The target is a response regulator receiver protein from Planctomycetota.

Target sequence: MASDSDSAMNDSDVISQASGSDDSSPSTGMVVFLSGDLIFASRVRAAATGAGLEFKLAGNLPEQSEHPVRFIVVDLSTRSKVVDGLMADVNQRFPDAQVIAYAPHVQVQRIRDARQHGIPTVLTRGQFNEGLTAMFEQ

Starting minibinder sequence: QRGDRERARRIVRQAREIAEELGSEELIRMADEMERRPPKIPDPAFYEEVIDLIEESGDDDWREDVLSSLFAQVMAANQ

Modelled complex:
Amino acid sequence: MASDSDSAMNDSDVISQASGSDDSSPSTGMVVFLSGDLIFASRVRAAATGAGLEFKLAGNLPEQSEHPVRFIVVDLSTRSKVVDGLMADVNQRFPDAQVIAYAPHVQVQRIRDARQHGIPTVLTRGQFNEGLTAMFEQ
Amino acid sequence: QRGDRERARRIVRQAREIAEELGSEELIRMADEMERRPPKIPDPAFYEEVIDLIEESGDDDWREDVLSSLFAQVMAANQ
Repeated sequence: MASDSDSAMNDSDVISQASGSDDSSPSTGMVVFLSGDLIFASRVRAAATGAGLEFKLAGNLPEQSEHPVRFIVVDLSTRSKVVDGLMADVNQRFPDAQVIAYAPHVQVQRIRDARQHGIPTVLTRGQFNEGLTAMFEQ
Repeated sequence: QRGDRERARRIVRQAREIAEELGSEELIRMADEMERRPPKIPDPAFYEEVIDLIEESGDDDWREDVLSSLFAQVMAANQ
């Protein structure tokens, strides 16, 4: 239809691409991924984007965020150190966020330690990977 | 195409500088190989963002983990 009009356009306005890329209004939620693993980072970013959320890779929990933080995902293989004190920081800084951690199933002590520090959802890497596509649906 | 190679070389050079700053002989060796045989980098804009995060971070353990993951991912894509 005519709309392709301009498509490109309307306004040329860089239509959907601009909208898509700048759909980060202040109310848009965010997934924060605490990890040093870039292979999973791309998958987590895709899942966040599919749920309409922004994505941030970081090594430590941010002090503040331009977007409401809805999910905090912790890769225990590369960031087990952040677990100590994490839930207190989340409750203070991003109280609406759901916290999800994961580790390979053989890293039993990391899984146990994360649960002992109060992280409400601790998955094996296989469980995380299997659930990832729908994980951030709100 | 030609811009893609220059972009890839720039990414590898930046990664090497970080590897040298971290003092990791293994990461420096991997960077040397990639400079000699520039790799194809499948999502260069993402890697550029990651390099910026590594440069801004004061957490050397995390910087080493992420840089190691970057090199491993690039090597896997070029097999």

All structures here are predicted, and every effect on binding is judged from a computed interface, not measured.

## Candidate 1

The starting design is the first template, the best design so far on which changes are made. With D65->Y in the binder's fourth helix, predicted binding is much weaker. The aspartate only grazes target G36 and T78, yet with tyrosine the binder has no reliable placement. An aromatic ring may be too bulky here.

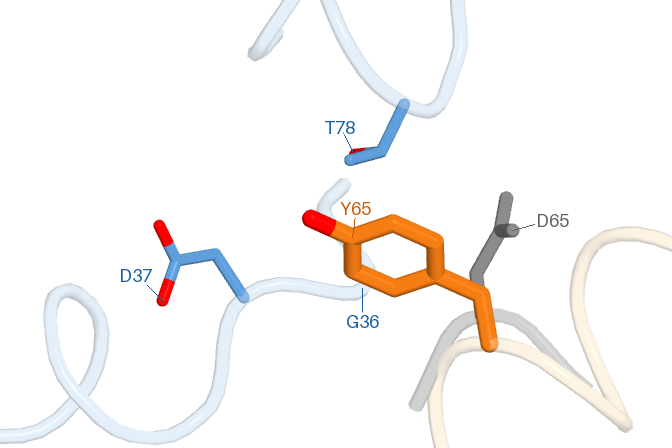
D65->Y near target G36, D37 and T78, with the old side chain gray, the new one orange and target residues blue. The close-ups each come from a single predicted structure, whose polar contacts are dashed; some don't hold up in repeat predictions, and the text doesn't count them.

## Candidate 2

V66->H and Q73->M together are strongly disfavored by the calculation. In the template's fourth helix, V66 rests against target G36 and L38, and Q73 against target I39. The candidate's position on the target is uncertain, and this pair alone cannot show which change is responsible.

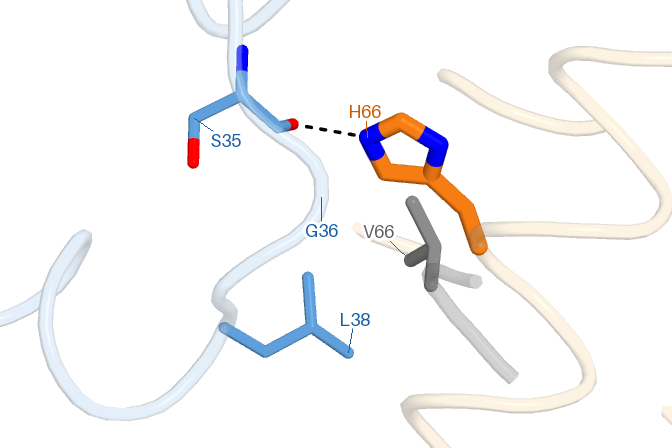
V66->H beside target S35, G36 and L38.

## Candidate 3

Combining D65->N with L70->V ranks far worse, with no dependable bound arrangement. Asparagine removes a charge near target T78, while valine shortens a side chain that lies against target L38. Lost hydrophobic contact is a plausible cause, but the two effects are not separated.

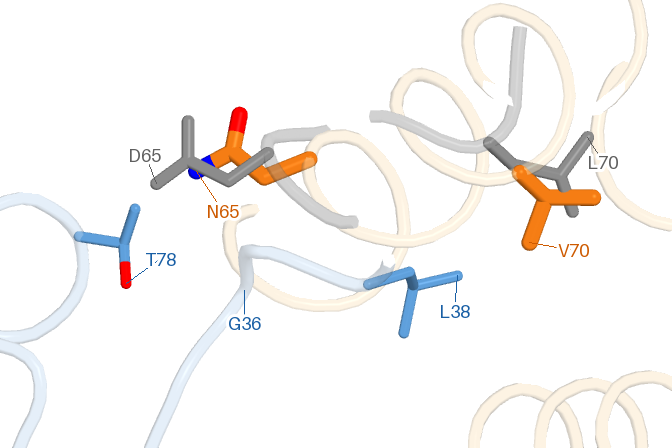
L70->V and D65->N with target G36, L38 and T78.

## Candidate 4

With V66->H alone, the design is expected to be a much weaker binder. This change is therefore enough for a loss like candidate 2's. Valine fits against target G36 and L38, where a larger, polar ring probably cannot settle, and the binder's placement becomes unclear.

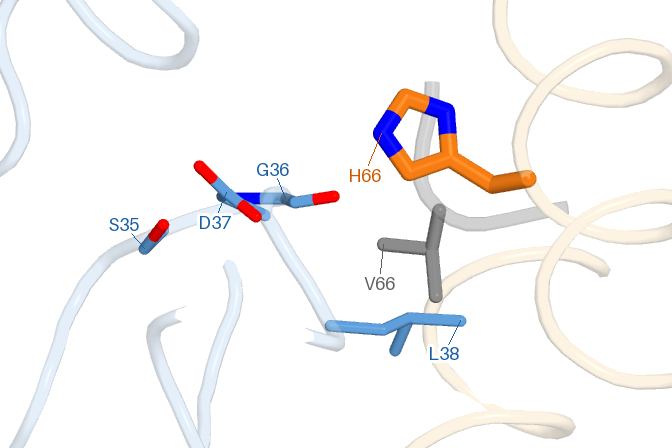
V66->H next to target S35, G36, D37 and L38.

## Candidate 5

Y47->V joins D65->Y, and the pair ranks worse than the template. Y47, in the binder's third helix, has no lasting contact with the target. The loss is smaller than with D65->Y alone, but neither candidate docks convincingly, so the contacts cannot explain the difference.

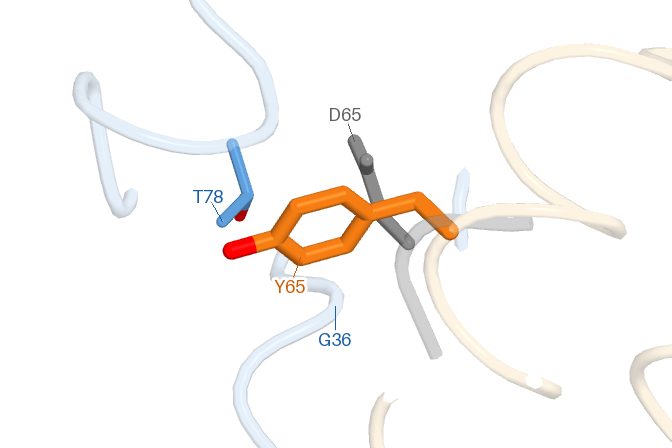
D65->Y near target G36 and T78.

## Candidate 6

For D43->E with V50->L, predicted binding is far weaker. The binder's loop residue D43 forms a salt bridge with target R45, and V50, in the third helix, leans on target L38. Both changes preserve the chemistry while adding a carbon, yet the model no longer places the binder with confidence.

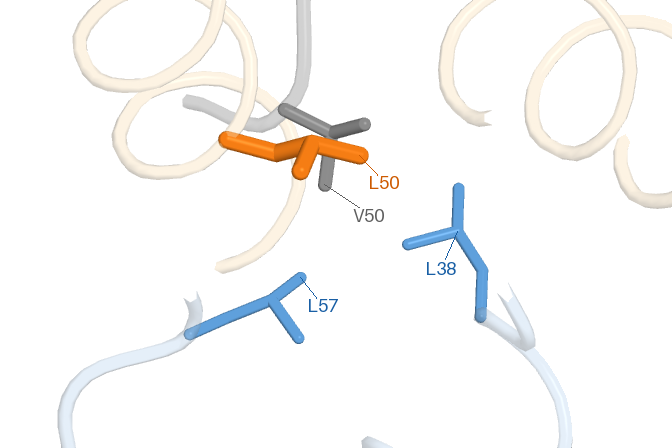
V50->L with target L38 and L57.

## Candidate 7

V50->L by itself ranks far worse and again leaves the docking unresolved. Leucine is hydrophobic like valine, so the likely problem is size or shape beside target L38. Because this change suffices for a large loss, candidate 6 says little about glutamate at binder position 43.

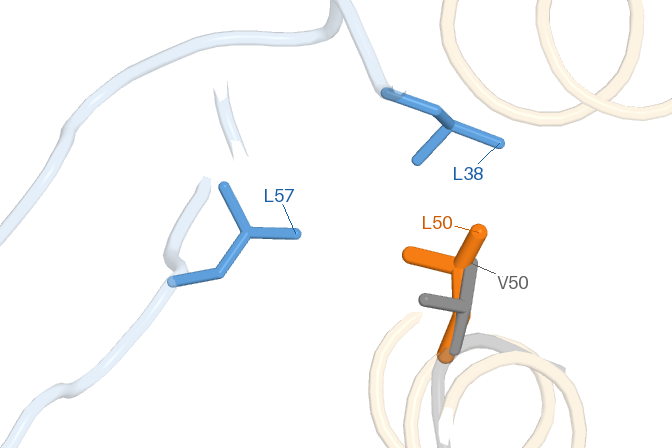
V50->L beside target L38 and L57.

## Candidate 8

The calculation strongly disfavors W62->Y with S69->A, both in the fourth helix. Binder W62 hydrogen-bonds to the backbone of target S35 and lies against A58, G59 and R79. Binder S69 touches target L38 and hydrogen-bonds to its backbone. Tyrosine lacks the indole NH and alanine the hydroxyl, so either could account for the loss of a well-defined complex.

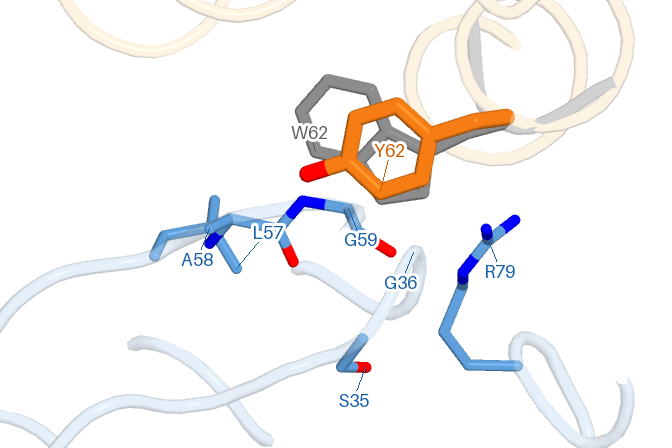
W62->Y, overlaid on the earlier design's pose, with target S35, G36, L57, A58, G59 and R79.

## Candidate 9

S69->H is expected to give a weaker binder, and no trustworthy pose emerges. Histidine can form hydrogen bonds, but its ring probably needs more room than serine's small hydroxyl has beside the backbone of target L38.

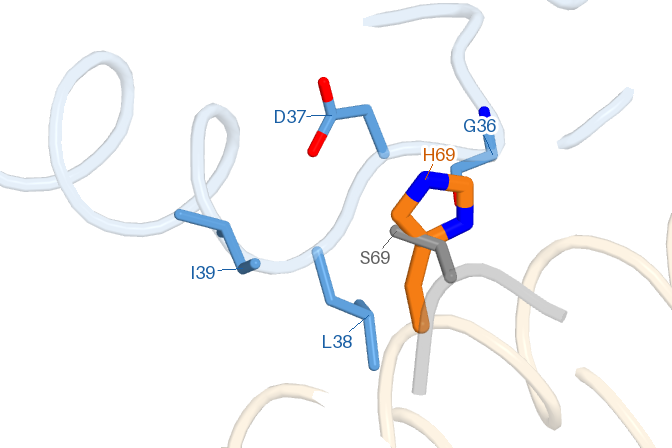
S69->H near target G36, D37, L38 and I39.

## Candidate 10

With S69->E and Q73->T, predicted binding is much weaker. A charged glutamate cannot donate serine's hydrogen bond to the target L38 backbone, and threonine has less reach toward target I39 than glutamine. Either may matter, and the resulting complex is too uncertain to tell.

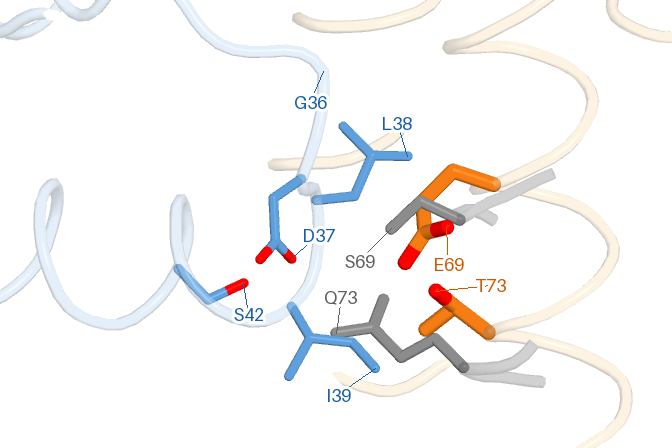
S69->E and Q73->T with target G36, D37, L38, I39 and S42.

## Candidate 11

F46->L, in the third helix, ranks far worse. The template's phenylalanine lies against target L38 and R45, and with leucine the binder finds no clear seat. A broad, flat ring seems to cover these side chains in a way that a smaller aliphatic group cannot.

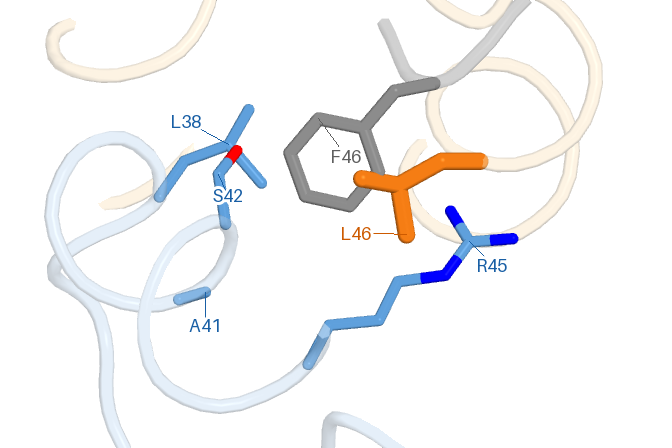
F46->L among target L38, A41, S42 and R45.

## Candidate 12

The change L70->R is disfavored by the calculation. Leucine gives target L38 a hydrophobic partner, whereas arginine probably brings a charge to a surface that offers it no compensation. The new contacts cannot be read with confidence.

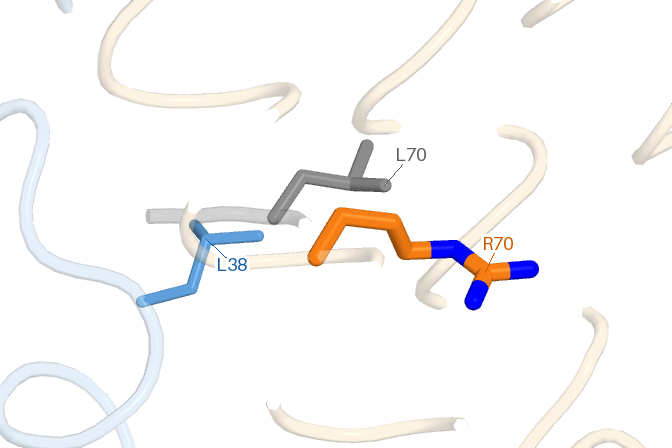
L70->R beside target L38.

## Candidate 13

A design carrying F46->V and D65->E is expected to be a far weaker binder, and its placement is unreliable. Valine removes the ring from target L38 and R45, making it the likelier cause in light of candidate 11. The effect of a longer acid near target T78 cannot be separated out here.

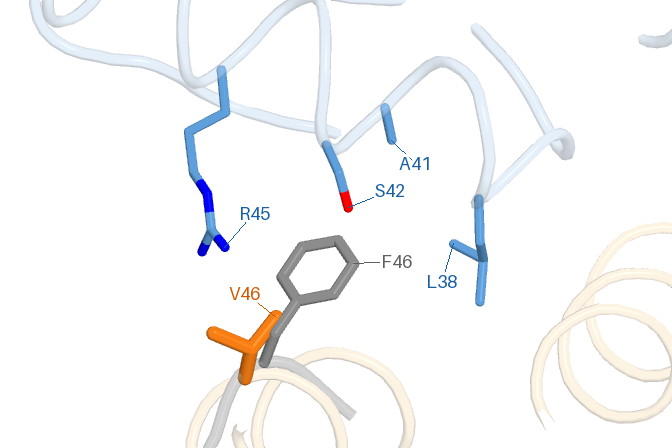
F46->V, overlaid on the earlier design's pose, with target L38, A41, S42 and R45.

## Candidate 14

For S69->T, predicted binding is far weaker, with no well-supported pose. Threonine keeps the hydroxyl that serine offers the target L38 backbone, but adds a methyl branch. Together with the other changes at this position, that suggests a need for both a hydrogen-bond donor and very little bulk.

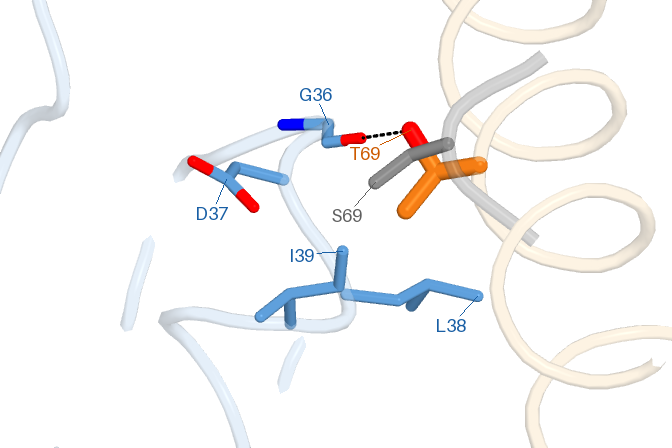
S69->T near target G36, D37, L38 and I39.

## Candidate 15

With Y47->M, predicted binding is stronger. Tyrosine makes no persistent target contact, while methionine just reaches target L38. Its flexible, nonpolar chain may suit the edge of this hydrophobic patch, although so light a touch may not explain the whole gain. This candidate becomes the template.

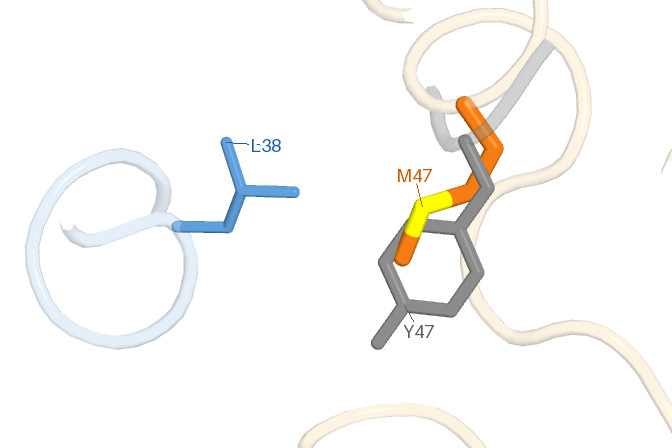
Y47->M near target L38.

## Candidate 16

E49->Q and L53->V, both in the third helix, rank worse than the new template. Binder E49 brushes target R45, and neutral glutamine loses that contact. Binder L53 sits against target L57, whereas the shorter valine only skims L57 and A58. Lost charge attraction, looser packing or both could be responsible, and neither change is kept.

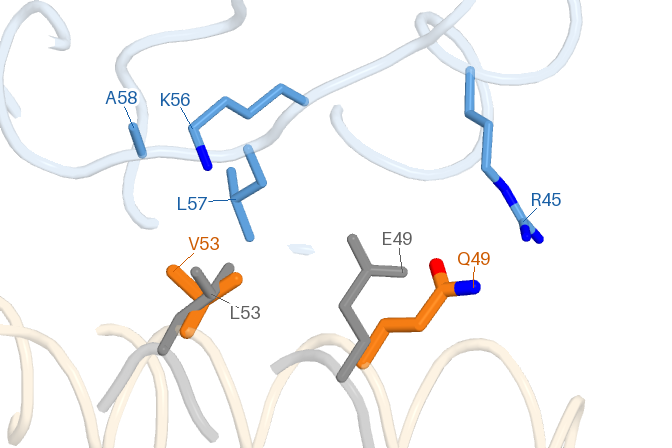
L53->V and E49->Q with target R45, K56, L57 and A58.

## Candidate 17

The calculation favors D65->E with Q73->I. Aspartate barely reaches target G36 and T78, but the longer glutamate settles against T78. In this template Q73 only brushes target L38, I39 and S42, while isoleucine presses against L38 and I39, a sensible hydrophobic match. Both positions gain packing, so neither can take sole credit. The pair joins M47 in the template.

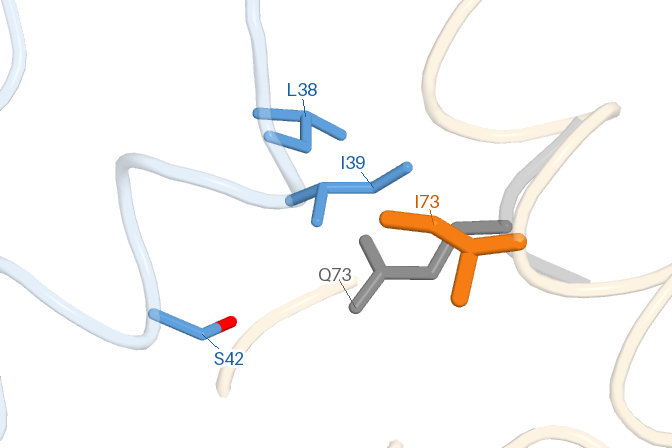
Q73->I with target L38, I39 and S42.

## Candidate 18

R2->P in the first helix and M34->A in the second rank better together. Neither position holds a target contact before or after. Elsewhere, binder F46 gains packing against target F55, M47 against L38, and W62 against L57. The changes may subtly adjust the binder's fold or seating, but this is an indirect inference and cannot be assigned to either one. Both are kept.

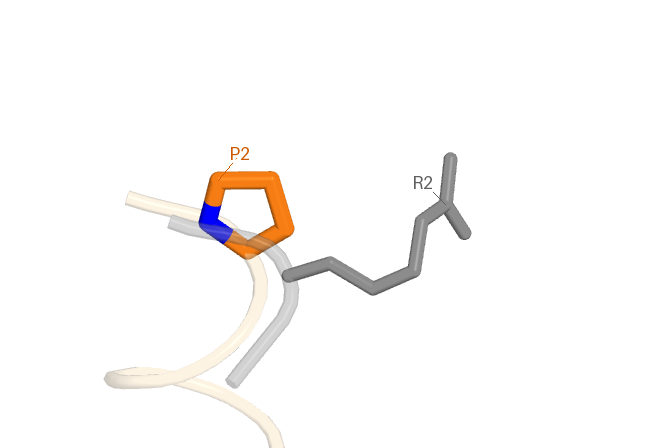
R2->P, with the old binder overlaid on the new pose and no target residue close enough to be drawn.

## The final design

Candidate 18 is the best overall, carrying R2->P, M34->A, Y47->M, D65->E and Q73->I. It ranks far better than the start, and its interface is predicted with confidence.

Final sequence: QPGDRERARRIVRQAREIAEELGSEELIRMADEAERRPPKIPDPAFMEEVIDLIEESGDDDWREEVLSSLFAIVMAANQ

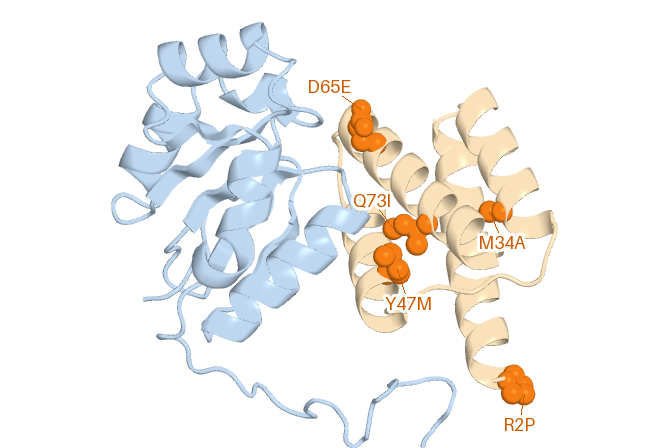
The whole final complex, with the target pale blue, the binder pale orange and side chains that differ from the start as orange spheres.

## What this target wants

The predictions favor a closely fitted hydrophobic surface around target L38, supplied by binder F46, M47, V50, V66, L70 and I73. They favor an aromatic ring at 46, which also meets target A41, R45 and F55, compact valines at 50 and 66, and methionine over tyrosine at 47. Binder L53 and I73 extend the nonpolar contact to target L57 and I39, respectively.

Hydrogen bonds to the target backbone come from binder S69 to L38 and binder W62 to S35, with the tryptophan also covering target L57, A58, G59 and R79. Acidic binder residues meet the target's positive charges: D43 and E49 pair with R45, D59 with R79 and K81, and D61 with K81. Binder E65 rests on target T78. Apart from S69, these polar positions rest on modelled contacts and paired changes, so their individual importance is less certain.

The calculation disfavors leucine at 46 or 50, tyrosine at 65, histidine at 66, histidine or threonine at 69, and arginine at 70. Even conservative changes can be costly in this core. The predicted gains come from preserving it, adding packing at its edges and changing residues away from the interface.